Review of a nanobody design against a peptidoglycan-binding membrane protein

The target was a peptidoglycan-binding membrane protein from Actinomycetes, possibly a single domain of it.

Target sequence: MLRRGSEGAEVVELELRLTQVGLYSRKAAGHYDEGVEDAVAAYQWQRGVQVAEHGVYDLVTRERLESETSQP

Starting nanobody, numbered sequentially along the chain: QVQLQESGGGLVQAGGSLRLSCTTSGFTHDPIIESWFRQAPGEEREFVGRIIGFGIFSRYADSVKGRFTISRDNAKNTFYLQMNSLKTEDTAVYYCAASGDVNGDYYWGQGTQVTVSS

Modelled complex:
Amino acid sequence: MLRRGSEGAEVVELELRLTQVGLYSRKAAGHYDEGVEDAVAAYQWQRGVQVAEHGVYDLVTRERLESETSQP
Amino acid sequence: QVQLQESGGGLVQAGGSLRLSCTTSGFTHDPIIESWFRQAPGEEREFVGRIIGFGIFSRYADSVKGRFTISRDNAKNTFYLQMNSLKTEDTAVYYCAASGDVNGDYYWGQGTQVTVSS
């Protein structure tokens, strides 16, 4: 689970996968900032992913995003 | 071509309320992100708030949280900024913006002046 304030390689991977689906265009800096949070919320809405907290990269969201993207 | 047009700006006394509208047209797909920004004379443009997914997620600047609300009328391709408990420091040109990409390029309106008098 990743959320606002998370940092590191898992965030970089998330940013790159969001880029693959067209919801993120900034450099993947490995910081789960407002931009990453907004992009995750947009993804959840676009795909109809039911989540407890919009903008939080939970297991369900991760499984869905990984299912339609290539490992960067 | 994509167009955004603000309306509803004007002069209002402190403590009052005002609702701004932003009508969008020309998007191939509905925008995912609908935002408001403002700019006071001599200052940089400042984020006010945004909604994502027709309101399933929202974010507001701390300075307006609890006083401003963004909403959308899907039938009119219009989103709104409801401004309550206005303060003189809210005086600015307000811009609406919309995008299909969270961190990509925004399409911008031309701006509407809001003046809050004491």

Nothing was measured experimentally; all structures and binding effects were computational predictions.

The first trial, Ile52Val, shortened a CDR2 side chain that lay against the target's helical residues Asp38, Ala41 and Ala42. After this change, the binder was predicted to bind more loosely. No reliable bound structure emerged, so a poorer fit against the small alanines was only a possible explanation. The starting design remained the template, the best design so far and the basis for the next change.

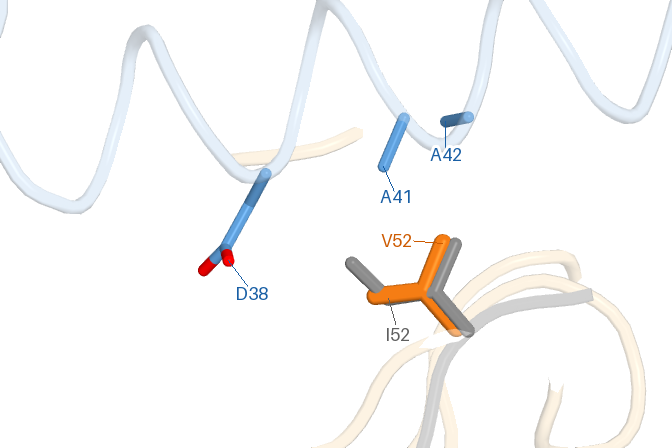
Ile52Val, with the old side chain in gray, the new one in orange, and target residues Asp38, Ala41 and Ala42 in blue. Throughout, dashed lines are the polar contacts of just the one model drawn; the text follows the consensus of the predictions, so the two can differ.

Arg59Lys replaced a CDR2 arginine that formed salt bridges with the target's Glu34, Glu37 and Asp38, close to the like charge of target Arg4. The variant was predicted to bind worse and was dropped. Its placement on the target was uncertain. Lysine retained the charge but lacked arginine's reach and broad guanidinium group, suggesting that charge alone did not make a suitable substitute.

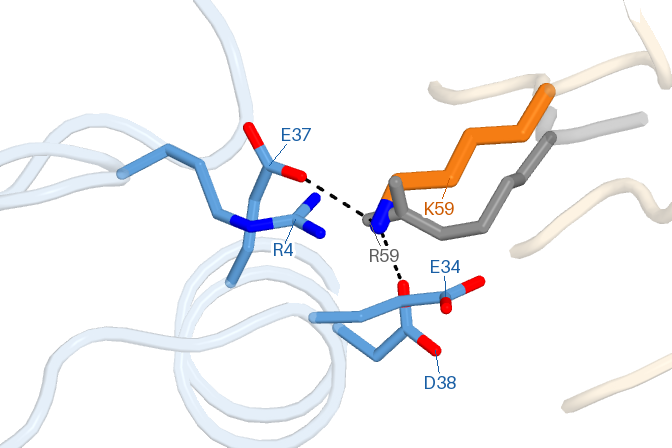
Arg59Lys with target residues Arg4, Glu34, Glu37 and Asp38.

Arg59Ala cut the same salt-bridging side chain back to a methyl group. When it was introduced into the template, predicted binding was essentially unchanged, and the arginine stayed. Ala59 made no lasting contact, but binder Arg50 gained packing and a salt bridge with target Glu34, which may have compensated.

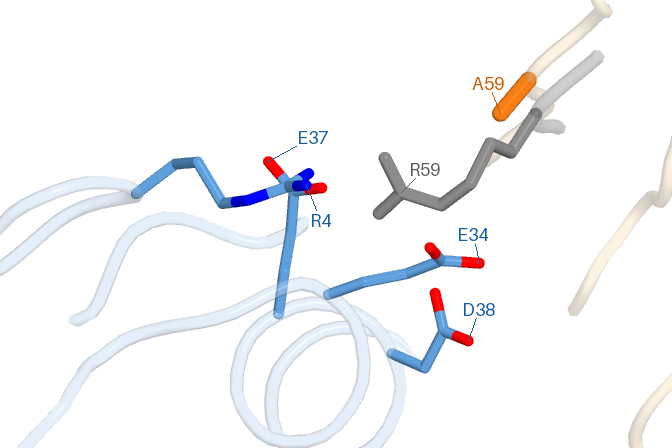
Arg59Ala with target residues Arg4, Glu34, Glu37 and Asp38.

Asn103Ser altered a CDR3 residue that rested against target Tyr24 and had a backbone hydrogen bond to Ser25. The computed binding call was no change, and the template stood. Serine only grazed target Ser25, so the asparagine's contacts probably contributed little in this design.

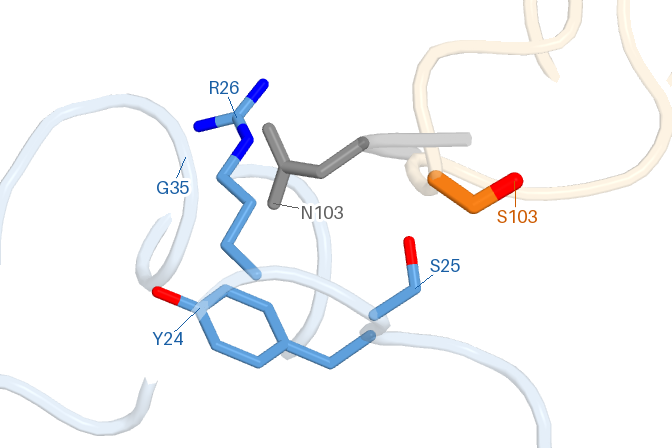
Asn103Ser with target residues Tyr24, Ser25, Arg26 and Gly35.

Ile56Leu moved the branch point of a CDR2 side chain that touched the target's Trp45 and His54. The prediction was that this would compromise binding, and it was not kept. The complex could not be modelled with confidence. Since size and hydrophobicity were conserved, leucine's shape may have suited those rings less well.

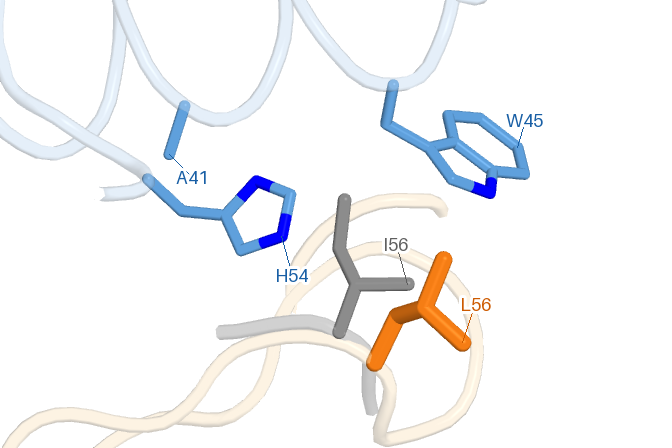
Ile56Leu with target residues Ala41, Trp45 and His54.

Val102Lys put a long, charged side chain where a CDR3 valine sat against target Asp38, Ala39 and Ala42. The prediction, in short, was worse binding, so valine stayed. No dependable binding arrangement was found. Despite the nearby aspartate, lysine may have been too long and too costly to bury against the alanines.

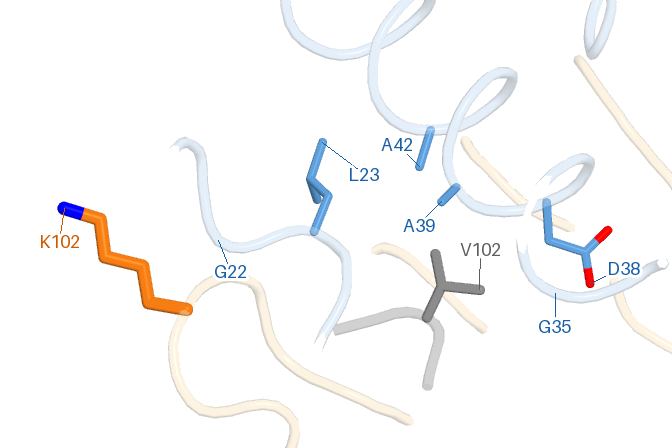
Val102Lys laid onto the earlier design's pose, with target residues including Leu23, Asp38, Ala39 and Ala42.

Ile56Phe placed an aromatic ring where isoleucine met target Trp45 and His54. After this change, the binder was expected to bind as before, and the template was retained. Phe56 kept those partners, reached target Ala41 and Gln44, and made a backbone hydrogen bond to His54, while binder Ile32 lost contact with target Gln46. The site evidently had room for a ring, but the added contacts brought no net benefit.

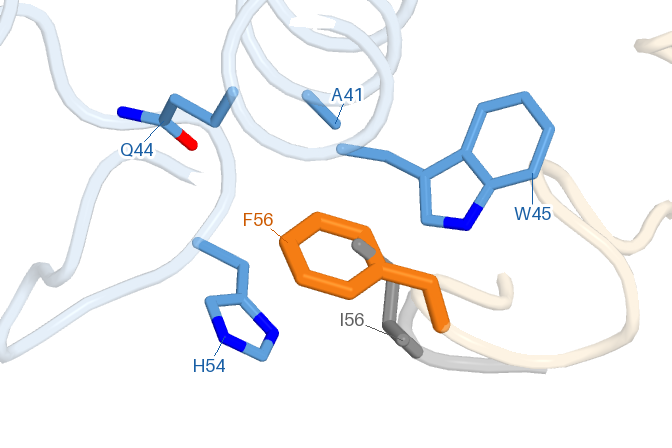
Ile56Phe with target residues Ala41, Gln44, Trp45 and His54.

Gly100Leu added a hydrophobic side chain at a CDR3 position with no consistent target contact. The variant was predicted to bind about as well and was not adopted. Leucine also failed to engage the target, which probably explained the indifference. Binder Asn103 lost its backbone hydrogen bond to target Ser25 at no apparent cost.

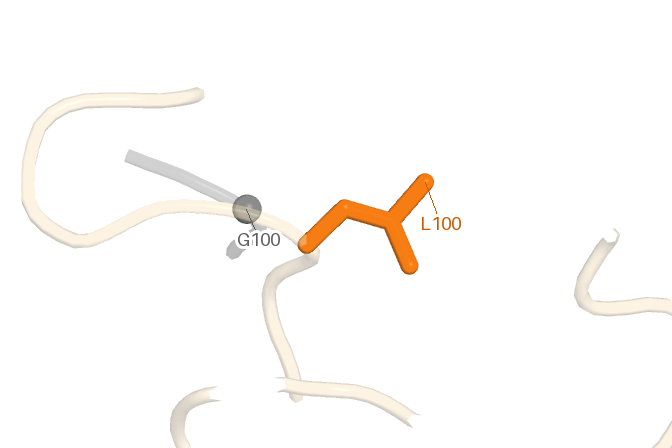
Gly100Leu, with no target residue near enough to be drawn.

Ile52Leu rearranged the side chain facing target Asp38, Ala41 and Ala42. When it entered the template, modelled binding weakened, so isoleucine was kept. There was no trustworthy complex to inspect, but losing the branch next to the backbone may have spoiled the fit against the helix.

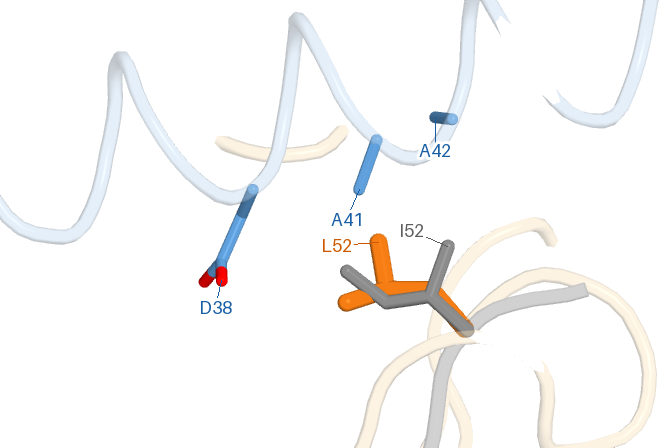
Ile52Leu with target residues Asp38, Ala41 and Ala42.

Ile32Pro changed a CDR1 residue that leaned on target Gln46. The computed call was a large gain, and this variant became the template. Pro32 lay against target Trp45, and the CDR3 contacts shifted too. Binder Asp101 now touched target Leu23 and hydrogen-bonded to Ser25, and binder Val102 formed a backbone-to-backbone hydrogen bond with Leu23, while binder Asn103 lost its backbone bond to Ser25. Proline restricts the backbone, and it may have shaped CDR1 so that the neighboring loop seated better.

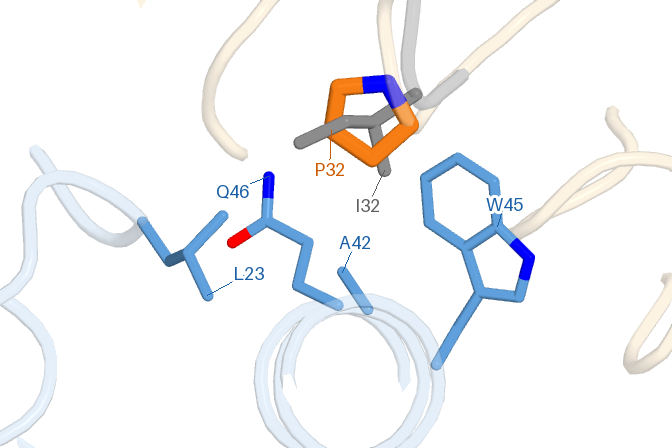
Ile32Pro with target residues Leu23, Ala42, Trp45 and Gln46.

Pro32Leu exchanged the proline on target Trp45 for a more flexible hydrophobic residue. This was predicted to impair binding, and proline stayed. Leu32 touched target Ala42 and Trp45, yet the new contacts of binder Asp101 and Val102 with target Leu23 and Ser25 disappeared. That supported the idea that proline acted through loop geometry as well as direct contact.

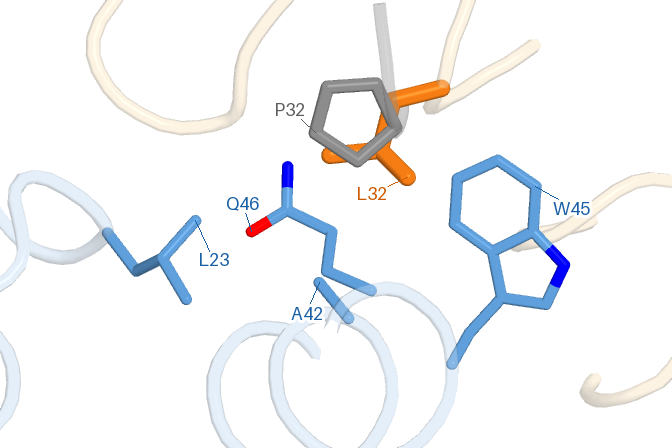
Pro32Leu with target residues Leu23, Ala42, Trp45 and Gln46.

Gly53Ala added a methyl group to a CDR2 glycine whose backbone hydrogen-bonded to target Trp45. In brief, much worse binding was predicted, and the change was discarded. The variant had no well-defined position on the target. The methyl may have crowded the tryptophan or disfavored a backbone conformation that glycine adopts easily.

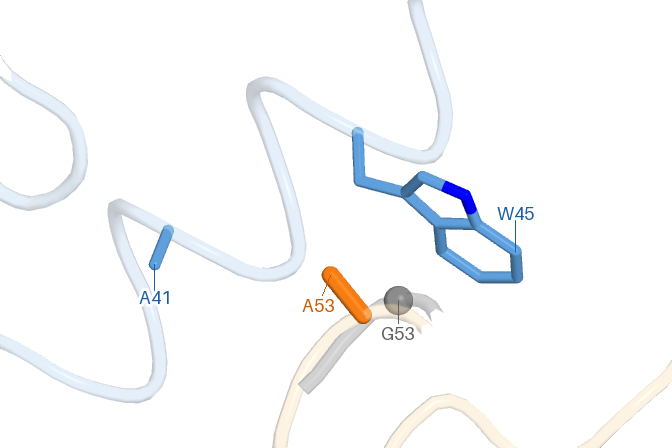
Gly53Ala with target residues Ala41 and Trp45.

Asn103Arg replaced an asparagine that, in this template, lay against target Arg26. After the change, the binder was predicted to hold more loosely, so asparagine remained. Arg103 still touched Arg26 but brought a like charge close to it, making repulsion a plausible cause. Binder Arg59 also lost a hydrogen bond to the backbone of target Glu34.

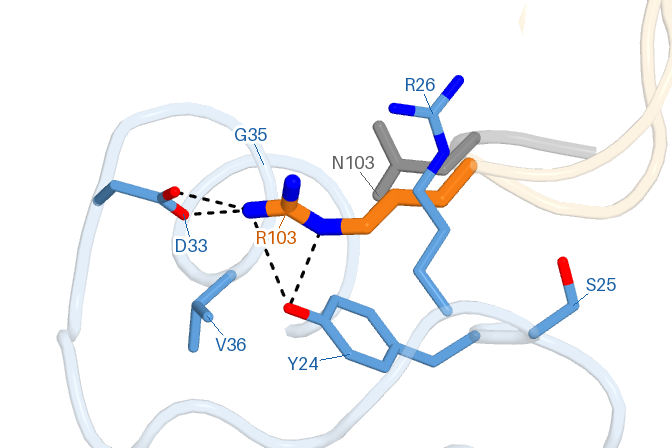
Asn103Arg with target residues including Tyr24, Ser25 and Arg26.

Ile52Val was tried again, now alongside Pro32, with the isoleucine still against target Asp38, Ala41 and Ala42. The variant was predicted to bind about as well as the template and was not carried forward. Valine kept the same partners. The contrast with the first trial suggested that a better-seated binder could tolerate losing a methyl group here.

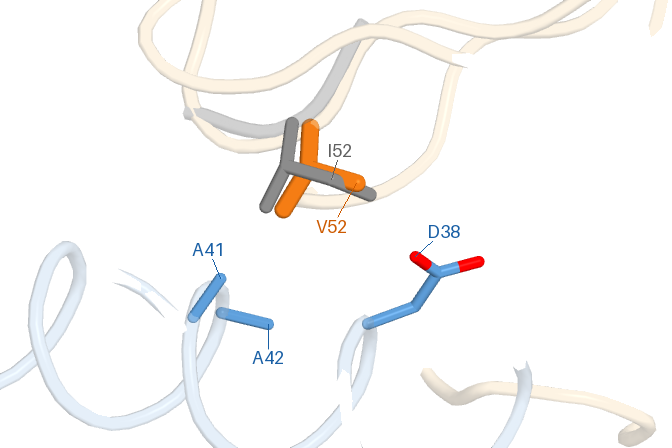
Ile52Val in the Pro32 template, with target residues Asp38, Ala41 and Ala42.

Pro32Gln put a polar side chain in place of the proline against target Trp45. When it was introduced, computed binding weakened sharply, and the template stood. No convincing complex was obtained. Glutamine offered neither proline's backbone restraint nor leucine's hydrophobic surface, which could account for the larger loss.

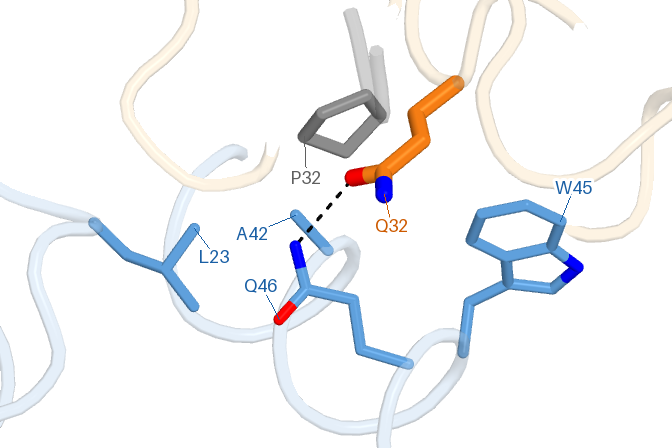
Pro32Gln with target residues Leu23, Ala42, Trp45 and Gln46.

Asp101Asn neutralized the CDR3 residue that touched target Leu23 and hydrogen-bonded to Ser25. The predicted effect on binding was a gain, and Asn101 joined Pro32 in the template. Asparagine preserved those contacts, while binder Val102, Asn103 and Gly104 gained backbone hydrogen bonds to target Ser25. A neutral amide is easier to bury than a carboxylate, which may have let CDR3 settle closer to this target loop.

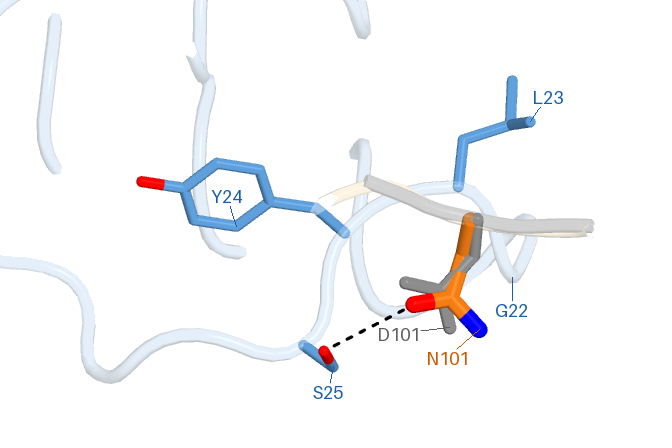
Asp101Asn with target residues Gly22, Leu23, Tyr24 and Ser25.

Arg59Val substituted a short, branched side chain for the arginine that paired with target Glu34, Glu37 and Asp38 and hydrogen-bonded to the Glu34 backbone. Binding was expected to be severely compromised, and arginine was retained. The bound arrangement was uncertain. Lost salt bridges alone were an incomplete explanation, since alanine had been tolerated earlier; valine's branching or the altered template may have mattered.

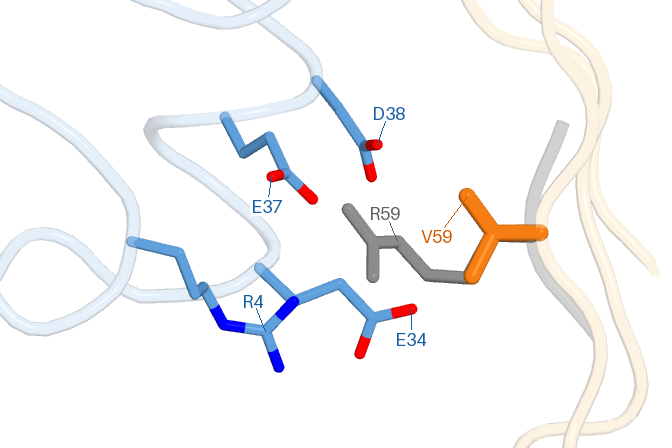
Arg59Val with target residues Arg4, Glu34, Glu37 and Asp38.

Ile33Phe enlarged a CDR1 residue that had no stable contact with the target. Put briefly, the prediction was much better binding, and the change entered the template. Phe33 reached target Leu23, Asp38, Ala39 and Ala42, apparently filling space between loop and helix that isoleucine had left open. Binder Asn101 and Asn103 gained contact with target Tyr24, and Asn103 hydrogen-bonded to the Ser25 backbone. Binder Val102 gave up its hydrogen bonds to target Ser25 and its contact with Asp38.

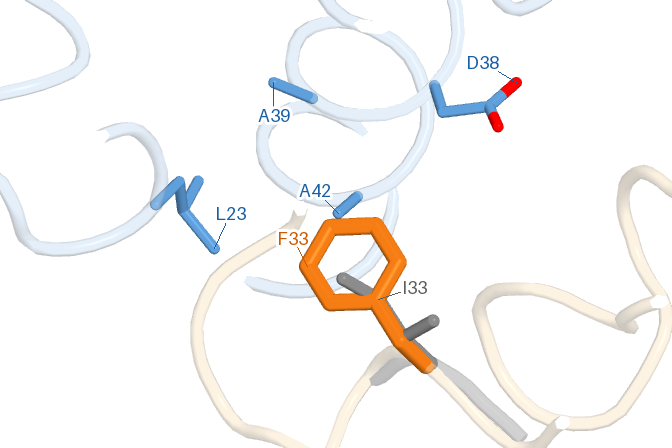
Ile33Phe with target residues Leu23, Asp38, Ala39 and Ala42.

The best design overall was Ile32Pro + Ile33Phe + Asp101Asn, which had a confidently modelled interface and was predicted to bind far better than the start.

Final sequence: QVQLQESGGGLVQAGGSLRLSCTTSGFTHDPPFESWFRQAPGEEREFVGRIIGFGIFSRYADSVKGRFTISRDNAKNTFYLQMNSLKTEDTAVYYCAASGNVNGDYYWGQGTQVTVSS

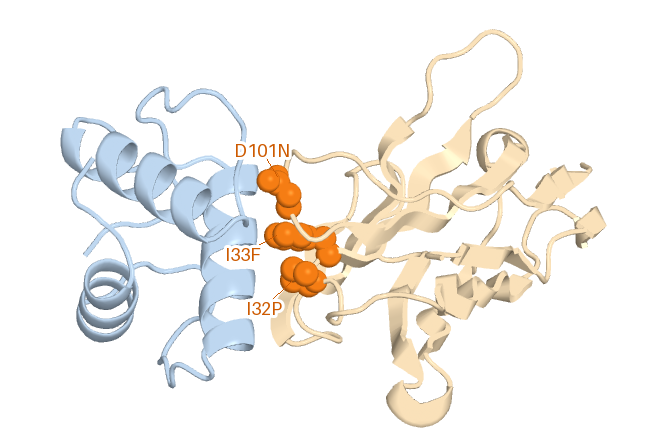
The final complex, with the target in pale blue, the binder in pale orange, and the side chains changed by Ile32Pro + Ile33Phe + Asp101Asn as orange spheres.

The predictions favored a binder that covered both the target's helical face from Glu34 to Trp45 and its loop from Leu23 to Arg26. In CDR1, that meant a rigid proline at 32 against target Ala42 and Trp45, and a phenylalanine at 33 spanning loop and helix. In CDR3, it meant neutral asparagine at 101 hydrogen-bonding to target Ser25, compact valine at 102 with its backbone bonded to target Leu23, and an uncharged polar residue at 103. In CDR2, the preferred residues were glycine at 53, a beta-branched side chain at 52, with isoleucine the safer choice, and isoleucine or phenylalanine at 56. Binder Arg50 and Arg59 met the target's acidic patch, and binder Phe54 and Phe57 added packing, though of these only Arg59 was varied.

The predictions disfavored leucine or glutamine at binder position 32, leucine at 52 or 56, alanine at 53, lysine or valine at 59, and long, positively charged side chains at 102 or 103. Ile52Val fared differently in different templates, so substitutions tolerated earlier could not be assumed harmless in the final design.